# A nanobody interface with a cyanobacterial anti-sigma factor antagonist

The target is an anti-sigma factor antagonist from Cyanobacteriota.

Target sequence: MNQNIKIIQLTGILDGTQADQLRNEVSQCLTTGARCVLIDFQDVTFMDSSGLAALITAVRLIHDQGKKLYLCSVNQQVKMLLELTSMDRIFRIFADQEEFLTQAKDEPSS

Starting nanobody, numbered sequentially along the chain: QVQLQESGGGLVQAGGSLRLSCAASGTTGRINEMGWYRQAPGKERELVASIDSRGRTNYADSVKGRFTISRDNAKNTVYLQMNSLKPEDTAVYYCAVEIRRSGKITVLTVYWGQGTQVTVSS

Structure prediction before any mutation:
Amino acid sequence: MNQNIKIIQLTGILDGTQADQLRNEVSQCLTTGARCVLIDFQDVTFMDSSGLAALITAVRLIHDQGKKLYLCSVNQQVKMLLELTSMDRIFRIFADQEEFLTQAKDEPSS
Amino acid sequence: QVQLQESGGGLVQAGGSLRLSCAASGTTGRINEMGWYRQAPGKERELVASIDSRGRTNYADSVKGRFTISRDNAKNTVYLQMNSLKPEDTAVYYCAVEIRRSGKITVLTVYWGQGTQVTVSS
Repeated sequence: MNQNIKIIQLTGILDGTQADQLRNEVSQCLTTGARCVLIDFQDVTFMDSSGLAALITAVRLIHDQGKKLYLCSVNQQVKMLLELTSMDRIFRIFADQEEFLTQAKDEPSS
Repeated sequence: QVQLQESGGGLVQAGGSLRLSCAASGTTGRINEMGWYRQAPGKERELVASIDSRGRTNYADSVKGRFTISRDNAKNTVYLQMNSLKPEDTAVYYCAVEIRRSGKITVLTVYWGQGTQVTVSS
């Protein structure tokens, strides 16, 4: 029974240049049996539409395997982009890593 | 494959002490943060104490002054000294170890122990 959590820390500007690396890290999480993925935006200053597309691809990969992807620590610009594109409905967003680690404990294990 | 070996739990009288240990093996990156969480029946899991690679600590308010976290980086082991135990401290205690792999994207993986029961009788 695997209880592990993968946390991907992004930094700076999230655009399309990180799409392949994000996909690769998400794919590795799925093969290593992590329970879920948390993407931490604490050090992200800006996200453009290409960065959002990369994030949506990562969510699709995770959900196709029956697992969950979460966000935390989004700043106001990222929150606004998610709201303007109606993508806030598909993400569960935590204030920070600590809130996630204390509240996401009940995910089913395979 | 990362494995966590927890030990030190058990049954103790109120006012007593216990020392928890958690040793990490099979690591593939740098051990960043180590800590202890606990979960009492019907309650959410909560942070008890954490310690980073530089020795900086963080404690839940409910345990400050009674619990001390420490780590041995050479042995990849974290300890929780629990003094002046109260019935309210009764819970399953989980070791959590954060392993960092750095590249163009930083990846943290949090590994959890299986938990060790601490029961404090009145």

All structures and binding effects described here come from computation, not measurement.

## The CDR3 strand

The first design changes the binder's Val107 to Tyr and Leu108 to Gln, which is predicted to reduce binding. In the starting design, Val107 rests against target Lys6 and Glu25, while Leu108 pairs backbones with target Ile7 and lies against Ile7 and Gln9. The variant cannot be placed reliably, so any harm from added bulk or lost hydrophobic surface is conjecture.

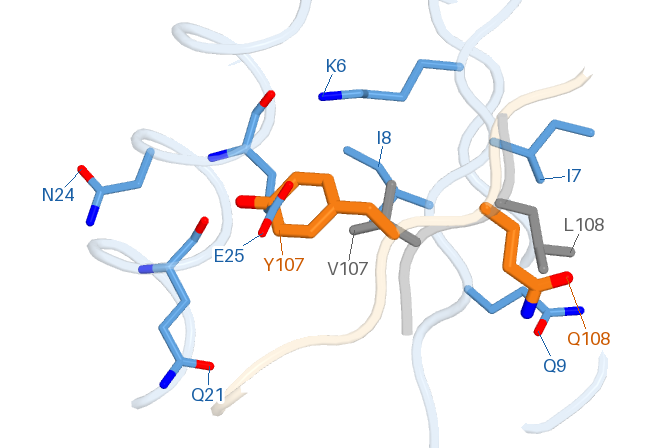
Val107 to Tyr and Leu108 to Gln, overlaid on the earlier pose near target Lys6, Ile7, Gln9 and Glu25, with old side chains gray, new ones orange and target residues blue. Each close-up shows one of several predicted models, with close polar atoms joined by dashes; the text follows the consensus of the predictions, so the two can differ.

Here Ile105 to Tyr and Tyr111 to Glu are examined, and modelled binding is diminished. Ile105 originally touches target Leu10 and Gln21, and Tyr111 touches target Asn4. The new pose is again uncertain, leaving the cause unresolved.

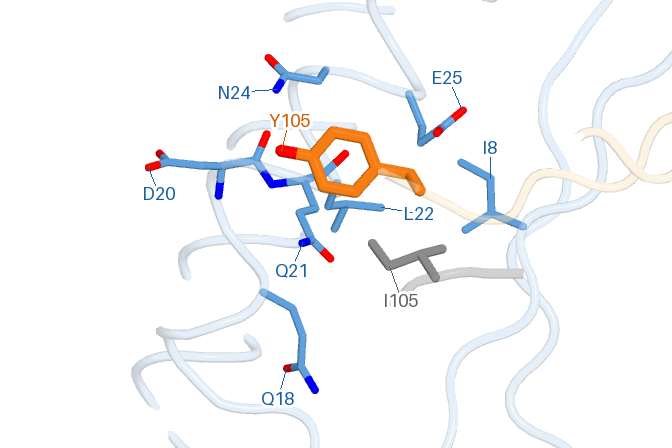
Ile105 to Tyr, overlaid on the earlier pose near target Ile8, Gln21 and Glu25.

## The loops and the target's helices

Gly29 to Phe and Glu98 to Lys yield a much tighter predicted binder. Position 29, in CDR1, makes no lasting contact in either form. In CDR3, the binder's Glu98 only grazes target Gln97, whereas Lys98 hydrogen-bonds to it and forms a salt bridge with the target's own Glu98. The binder's Thr109 also gains a hydrogen bond to target Lys6, although its Glu33 now lies near the like-charged target Glu98. Placing a positive charge opposite an acidic helix plausibly explains the gain, but Phe29 may contribute. This becomes the working design.

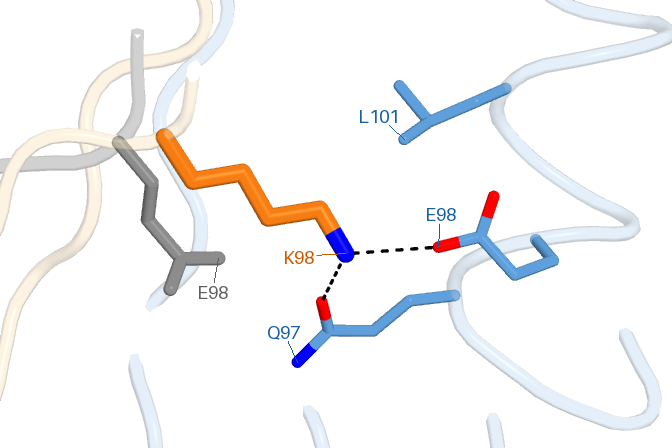
The binder's Glu98 to Lys, beside target Gln97, Glu98 and Leu101.

As a variant of the working design, Arg100 to Phe with Val107 to Leu is predicted to be a far weaker binder. Neither residue at 100 engages the target steadily. Leu107 retains valine's contact with target Lys6 but loses Glu25, suggesting that a compact, β-branched side chain fits better here.

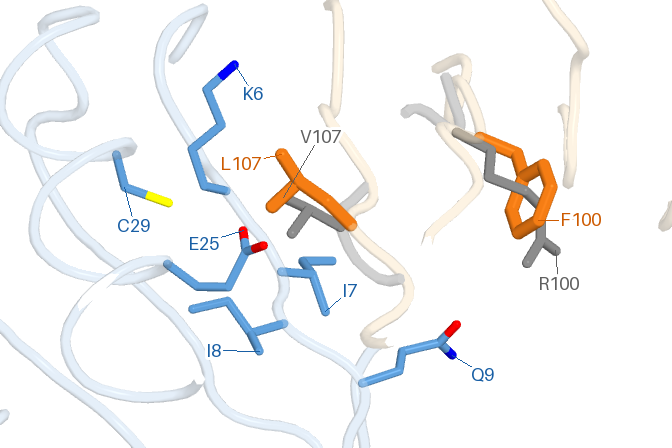
Val107 to Leu and Arg100 to Phe, with target Lys6, Ile7 and Glu25.

With Asn58 to Lys and Ser102 to Asp in place, the binder is predicted to outperform the working design. Neither original residue has a steady contact. Lys58, in CDR2, just reaches target Glu98, while Asp102 stays free. Another positive charge near that glutamate may help, but the contacts explain little, since the binder's Tyr37 loses its hydrogen bond to it and Lys98 its salt bridge. Both substitutions are carried forward.

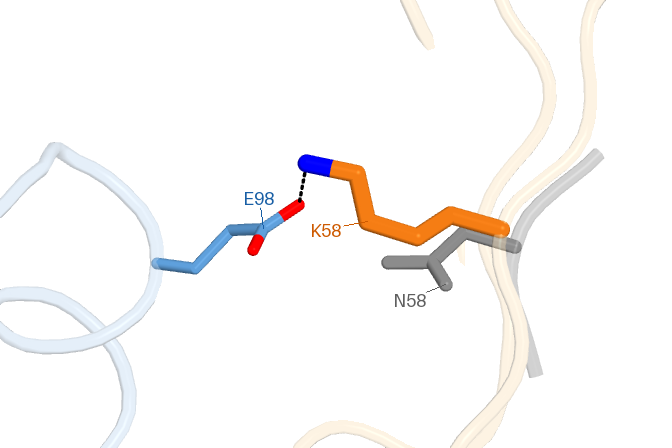
Asn58 to Lys, near target Glu98.

## Along the paired strands

Binding is evaluated for Ser50 to Asn and Val110 to Ile, which hurt it in the model. Ile110 preserves valine's backbone hydrogen bond to target Ile5 and its hydrophobic contacts with Ile5, Ile7 and Leu101. Position 50, in CDR2, has no steady contact before or after, so the contacts leave the decline unexplained.

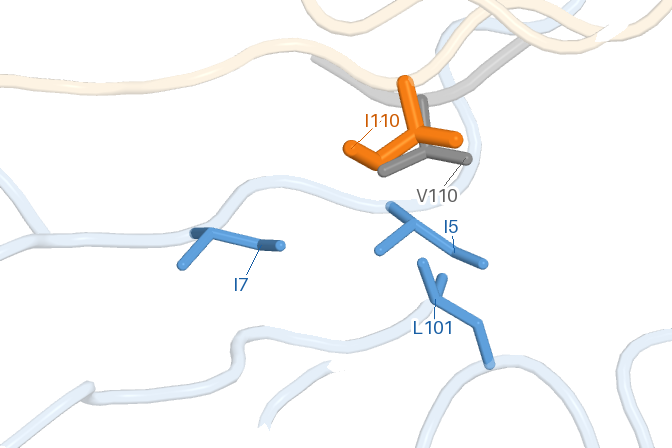
Val110 to Ile, among target Ile5, Ile7 and Leu101.

The next design combines Lys104 to Pro with Val110 to Thr, and predicted binding falls sharply. The pose shifts, and Pro104 meets target Gln18 where lysine lay against Gln21. Thr110 pairs with the backbone of target Ile7 instead of Ile5 and loses valine's hydrophobic contacts. The framework's Tyr37 and Leu47 also lose their packing against the helix bearing target Leu101. A hydroxyl among nonpolar side chains, or a proline constraining the loop, could be responsible.

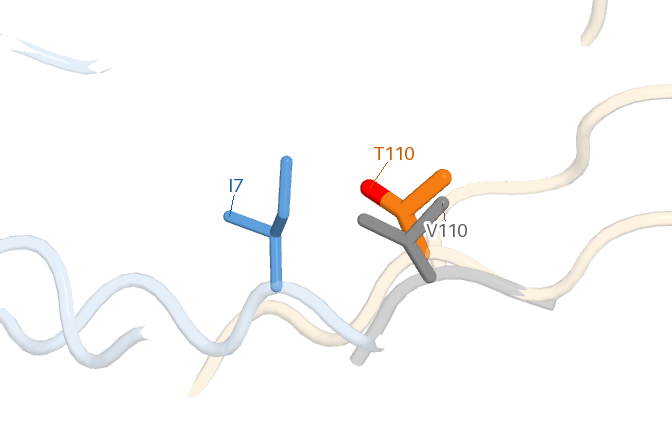
Val110 to Thr beside target Ile7, with the old binder overlaid on the new pose.

Here Val110 to Ile is paired with Tyr111 to Val, and computed binding is essentially unaffected. Ile110 again keeps all of valine's contacts. Tyr111 has no steady partner at this stage, and Val111 merely brushes target Asn2. Isoleucine thus appears tolerated, which casts suspicion on Asn50 in the earlier pairing. The working design stays as it is.

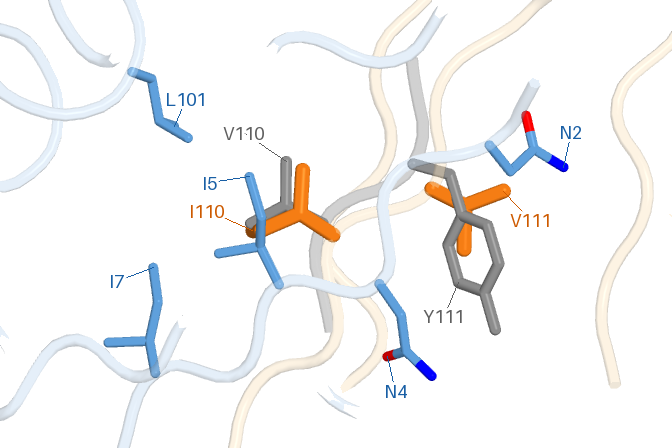
Val110 to Ile and Tyr111 to Val, with target Asn2, Ile5, Ile7 and Leu101.

Val107 to Tyr and Tyr111 to Ser yield a far looser predicted binder. Valine's position against target Lys6 and Glu25 gives way to a complex too uncertain to interpret. Since Tyr111 had no steady contact to lose, and both designs containing Tyr107 lack a reliable pose, the ring at 107 is the likelier cause.

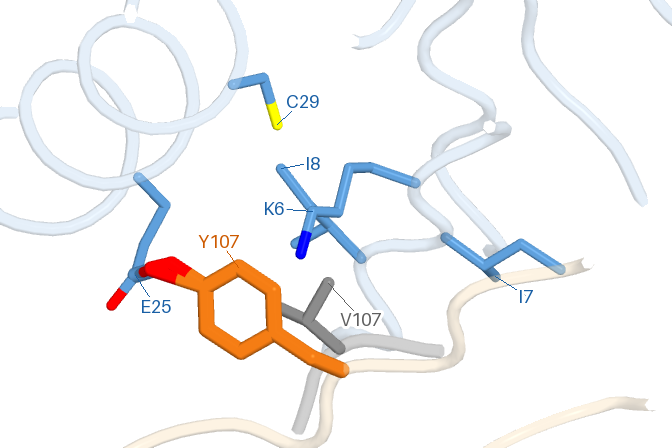
Val107 to Tyr, near target Lys6, Ile8 and Glu25.

The variant with Thr106 to Lys and Leu108 to Lys is expected to be a much weaker binder. Both positions keep their backbone hydrogen bonds, to target Gln9 and Ile7 respectively, but neither lysine retains the packing against Gln9. Lys108 hydrogen-bonds to target Gln97, while Lys98 loses its own bond to that residue. The long, charged side chains apparently exchange one polar contact for another at the expense of close packing.

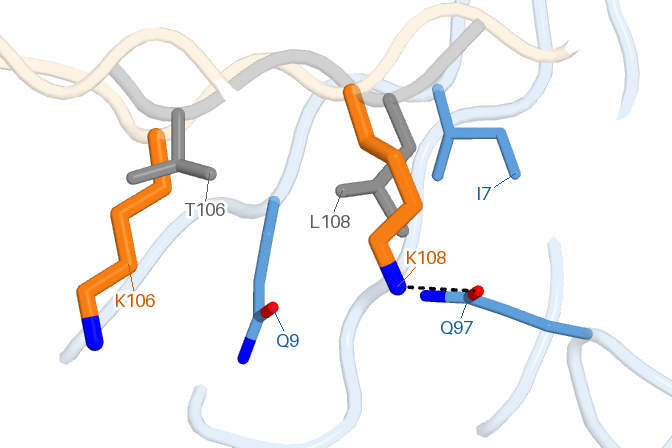
Leu108 to Lys and Thr106 to Lys, with target Ile7, Gln9 and Gln97.

With Ile105 to Gln and Leu108 to Ser, the binder is predicted to fall far short of the working design. Gln105 still touches target Leu10 and Gln21, and trades Glu25 for Ile8. Ser108 keeps the backbone pairing but loses leucine's contacts with target Ile7 and Gln9, and the binder's Val110 loses its packing against Ile5 and Ile7. Backbone pairing seems insufficient without nonpolar side chains to cover it.

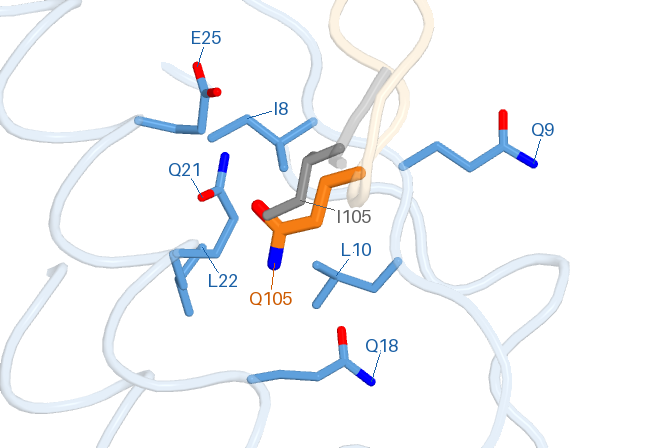
Ile105 to Gln, among target Ile8, Leu10, Gln21 and Glu25.

## CDR1 and the polar contacts of CDR3

Asn32 to Asp and Glu33 to Ser help binding in the model. Neither CDR1 position contacts the target steadily before or after, but the salt bridge between the binder's Lys98 and target Glu98 returns. Net charge is unchanged, so the effect is probably indirect: removing the carboxylate at 33 may free Lys98 to face the target. Both substitutions join the working design.

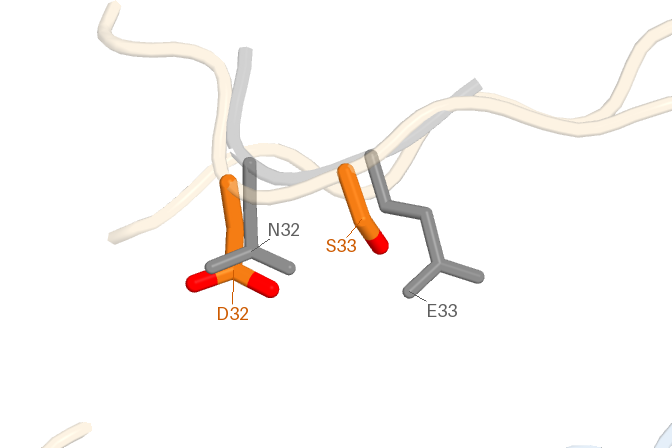
Glu33 to Ser and Asn32 to Asp, with no target residue close enough to be drawn.

Val107 to His with Tyr111 to Asn greatly reduces predicted binding. His107 gains a hydrogen bond to target Glu25 but gives up valine's contact with Lys6. Tyr111 now lies against target Gln3, a contact that Asn111 lacks. The new hydrogen bond, probably competing with water, does not appear to repay the lost packing.

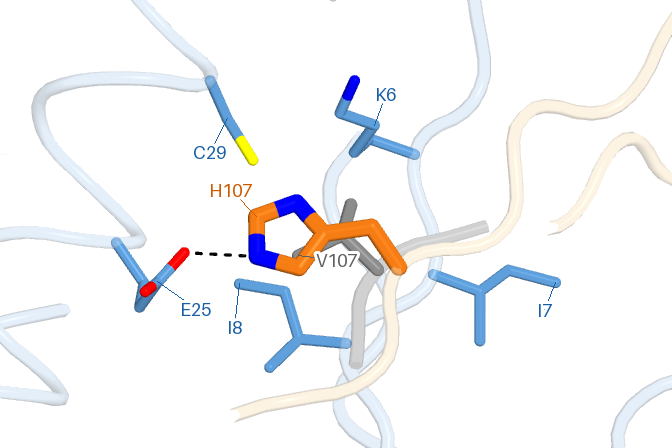
Val107 to His, near target Lys6 and Glu25.

Here Lys98 to Ile and Val110 to Tyr are examined, and modelled binding is strongly diminished. Ile98 can make neither the hydrogen bond to target Gln97 nor the salt bridge to target Glu98. Tyr110 keeps the backbone pairing and touches target Ile7 and Leu101, but no longer nestles against Ile5. The framework's Tyr37 and Arg45 lose their contacts with target Leu101, as though the large ring were propping the surfaces apart.

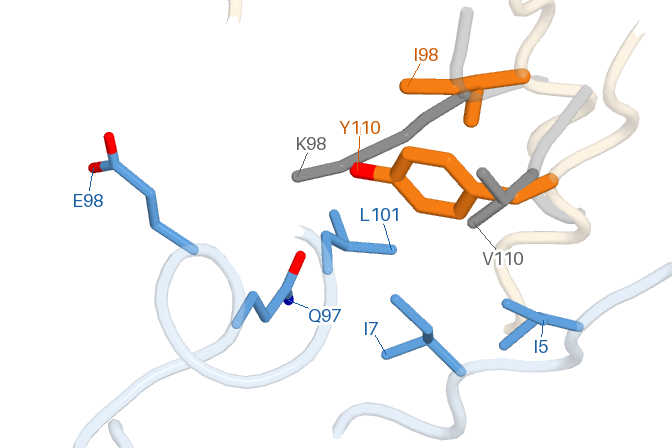
Val110 to Tyr and Lys98 to Ile, with target Ile5, Ile7, Gln97, Glu98 and Leu101.

Ile105 to Asp and Tyr111 to Phe yield a looser predicted binder. Phe111 preserves the contact with target Gln3, but Asp105 loses isoleucine's contacts with target Leu10, Gln21 and Glu25. The salt bridge from the binder's Arg101 to target Glu25 also disappears, although new hydrogen bonds form nearby. An acid is probably ill suited to a site between a leucine and a glutamate.

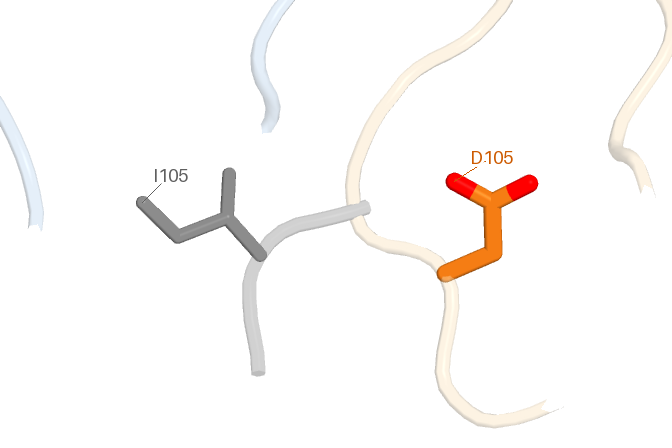
Ile105 to Asp, with the old binder overlaid on the new pose and no target residue close enough to be drawn.

The variant with Lys98 to Gly and Arg101 to Glu is a weaker binder by prediction. Gly98 forfeits both of lysine's polar contacts, with target Gln97 and Glu98. Where Arg101 formed a salt bridge with target Glu25, Glu101 forms one with Lys6 but sits close to the like charge of Glu25. New interactions, including a salt bridge from the binder's Arg54 to target Asp43, seem not to make up the difference.

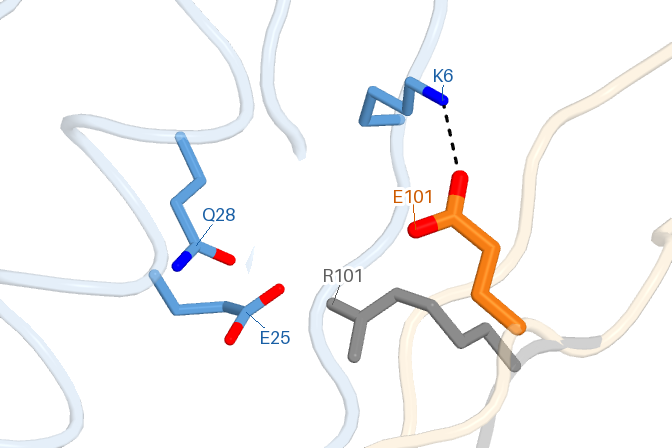
Arg101 to Glu, near target Lys6, Glu25 and Gln28.

## Side chains on either face of the strand

With Val107 to Trp and Leu108 to Gly, the binder is predicted to underperform the working design by a wide margin. Trp107 extends beyond target Lys6 and Glu25 to Ile8, Gln28, Cys29 and Thr32. Gly108, however, retains only its backbone bond to target Ile7, and the binder's Lys98 and Arg101 both lose their salt bridges. A broader contact at one position may be worth little when the surrounding interactions are disturbed.

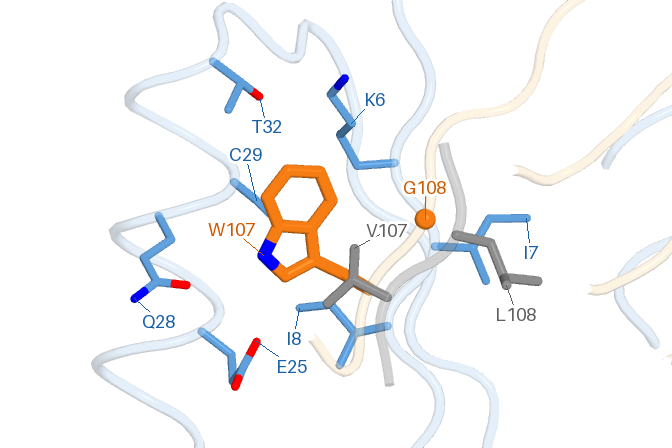
Val107 to Trp and Leu108 to Gly, with target Lys6, Ile7, Glu25, Gln28 and Cys29.

Binding is evaluated for Ser50 to Pro and Leu108 to Phe, which hurt it in the model. Phe108 reproduces leucine's contacts with target Ile7 and Gln9, while Pro50 loses serine's faint contact with target Glu98. The binder also loses the Lys98 salt bridge and the hydrogen bond from Arg45 to the backbone of target Leu101. Either a proline distorting the nanobody's sheet or the bulkier ring could account for this.

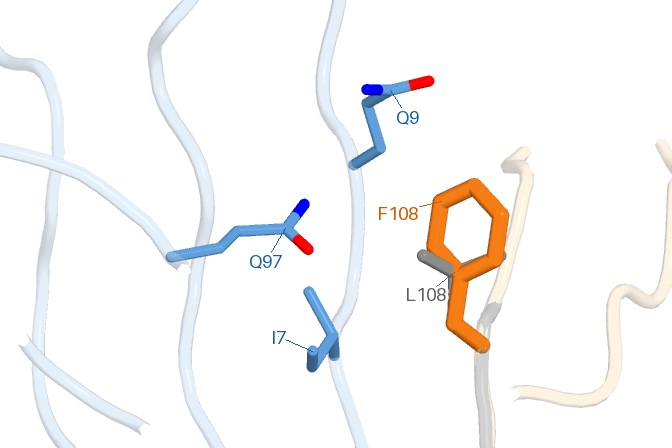
Leu108 to Phe, beside target Ile7, Gln9 and Gln97.

Arg101 to Asn with Val110 to Glu is predicted to reduce binding severely. Asn101 loses the salt bridge to target Glu25. Glu110 keeps its backbone bond and touches target Leu101, but loses the packing against Ile5 and Ile7, and the binder's Lys98 lets go of target Gln97 and Glu98. Placing a carboxylate in this hydrophobic cluster is likely to be costly.

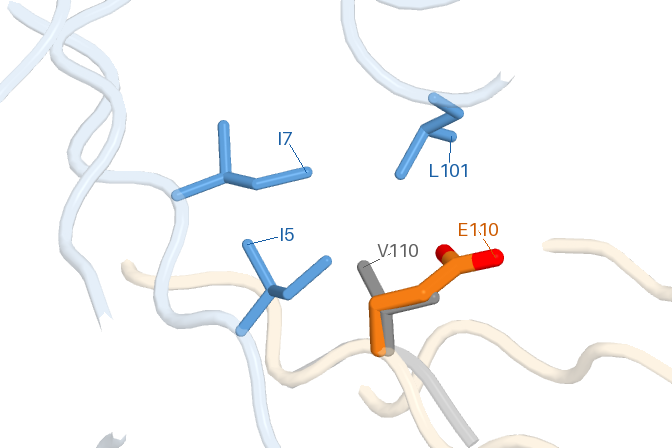
Val110 to Glu, among target Ile5, Ile7 and Leu101.

## The interface as a whole

The best design carries Gly29 to Phe, Asn32 to Asp, Glu33 to Ser, Asn58 to Lys, Glu98 to Lys and Ser102 to Asp. It is predicted to bind far better than the starting nanobody, with a confidently modelled interface.

Final sequence: QVQLQESGGGLVQAGGSLRLSCAASGTTFRIDSMGWYRQAPGKERELVASIDSRGRTKYADSVKGRFTISRDNAKNTVYLQMNSLKPEDTAVYYCAVKIRRDGKITVLTVYWGQGTQVTVSS

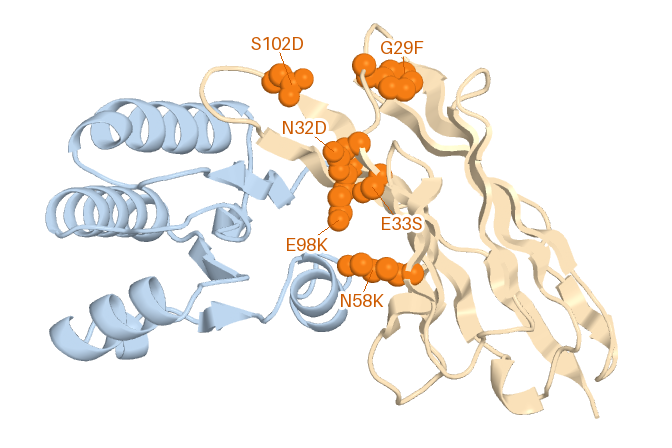
The final complex, with the target pale blue, the binder pale orange and side chains that differ from the start as orange spheres.

The predictions favor a CDR3 strand whose positions 106, 108 and 110 pair with the backbone of target Gln9, Ile7 and Ile5. Its side chains are best kept modest in size and largely nonpolar: isoleucine at 105, threonine at 106, valine at 107, leucine at 108, and valine or isoleucine at 110. The binder's Thr109 hydrogen-bonds to target Lys6, and its framework residues Tyr37, Arg45, Leu47 and Trp112 hold the helix bearing target Leu101.

Around this core, the predictions favor positive charges facing the target's acids: Lys58 and Lys98 both form salt bridges with target Glu98 in the final model, and Arg101 forms one with target Glu25. They disfavor larger side chains at 107, polar replacements at 105, 108 and 110, and loss of the positive charge at 98 or 101. Because every substitution was tested with a partner, these preferences are inferred from patterns across the designs.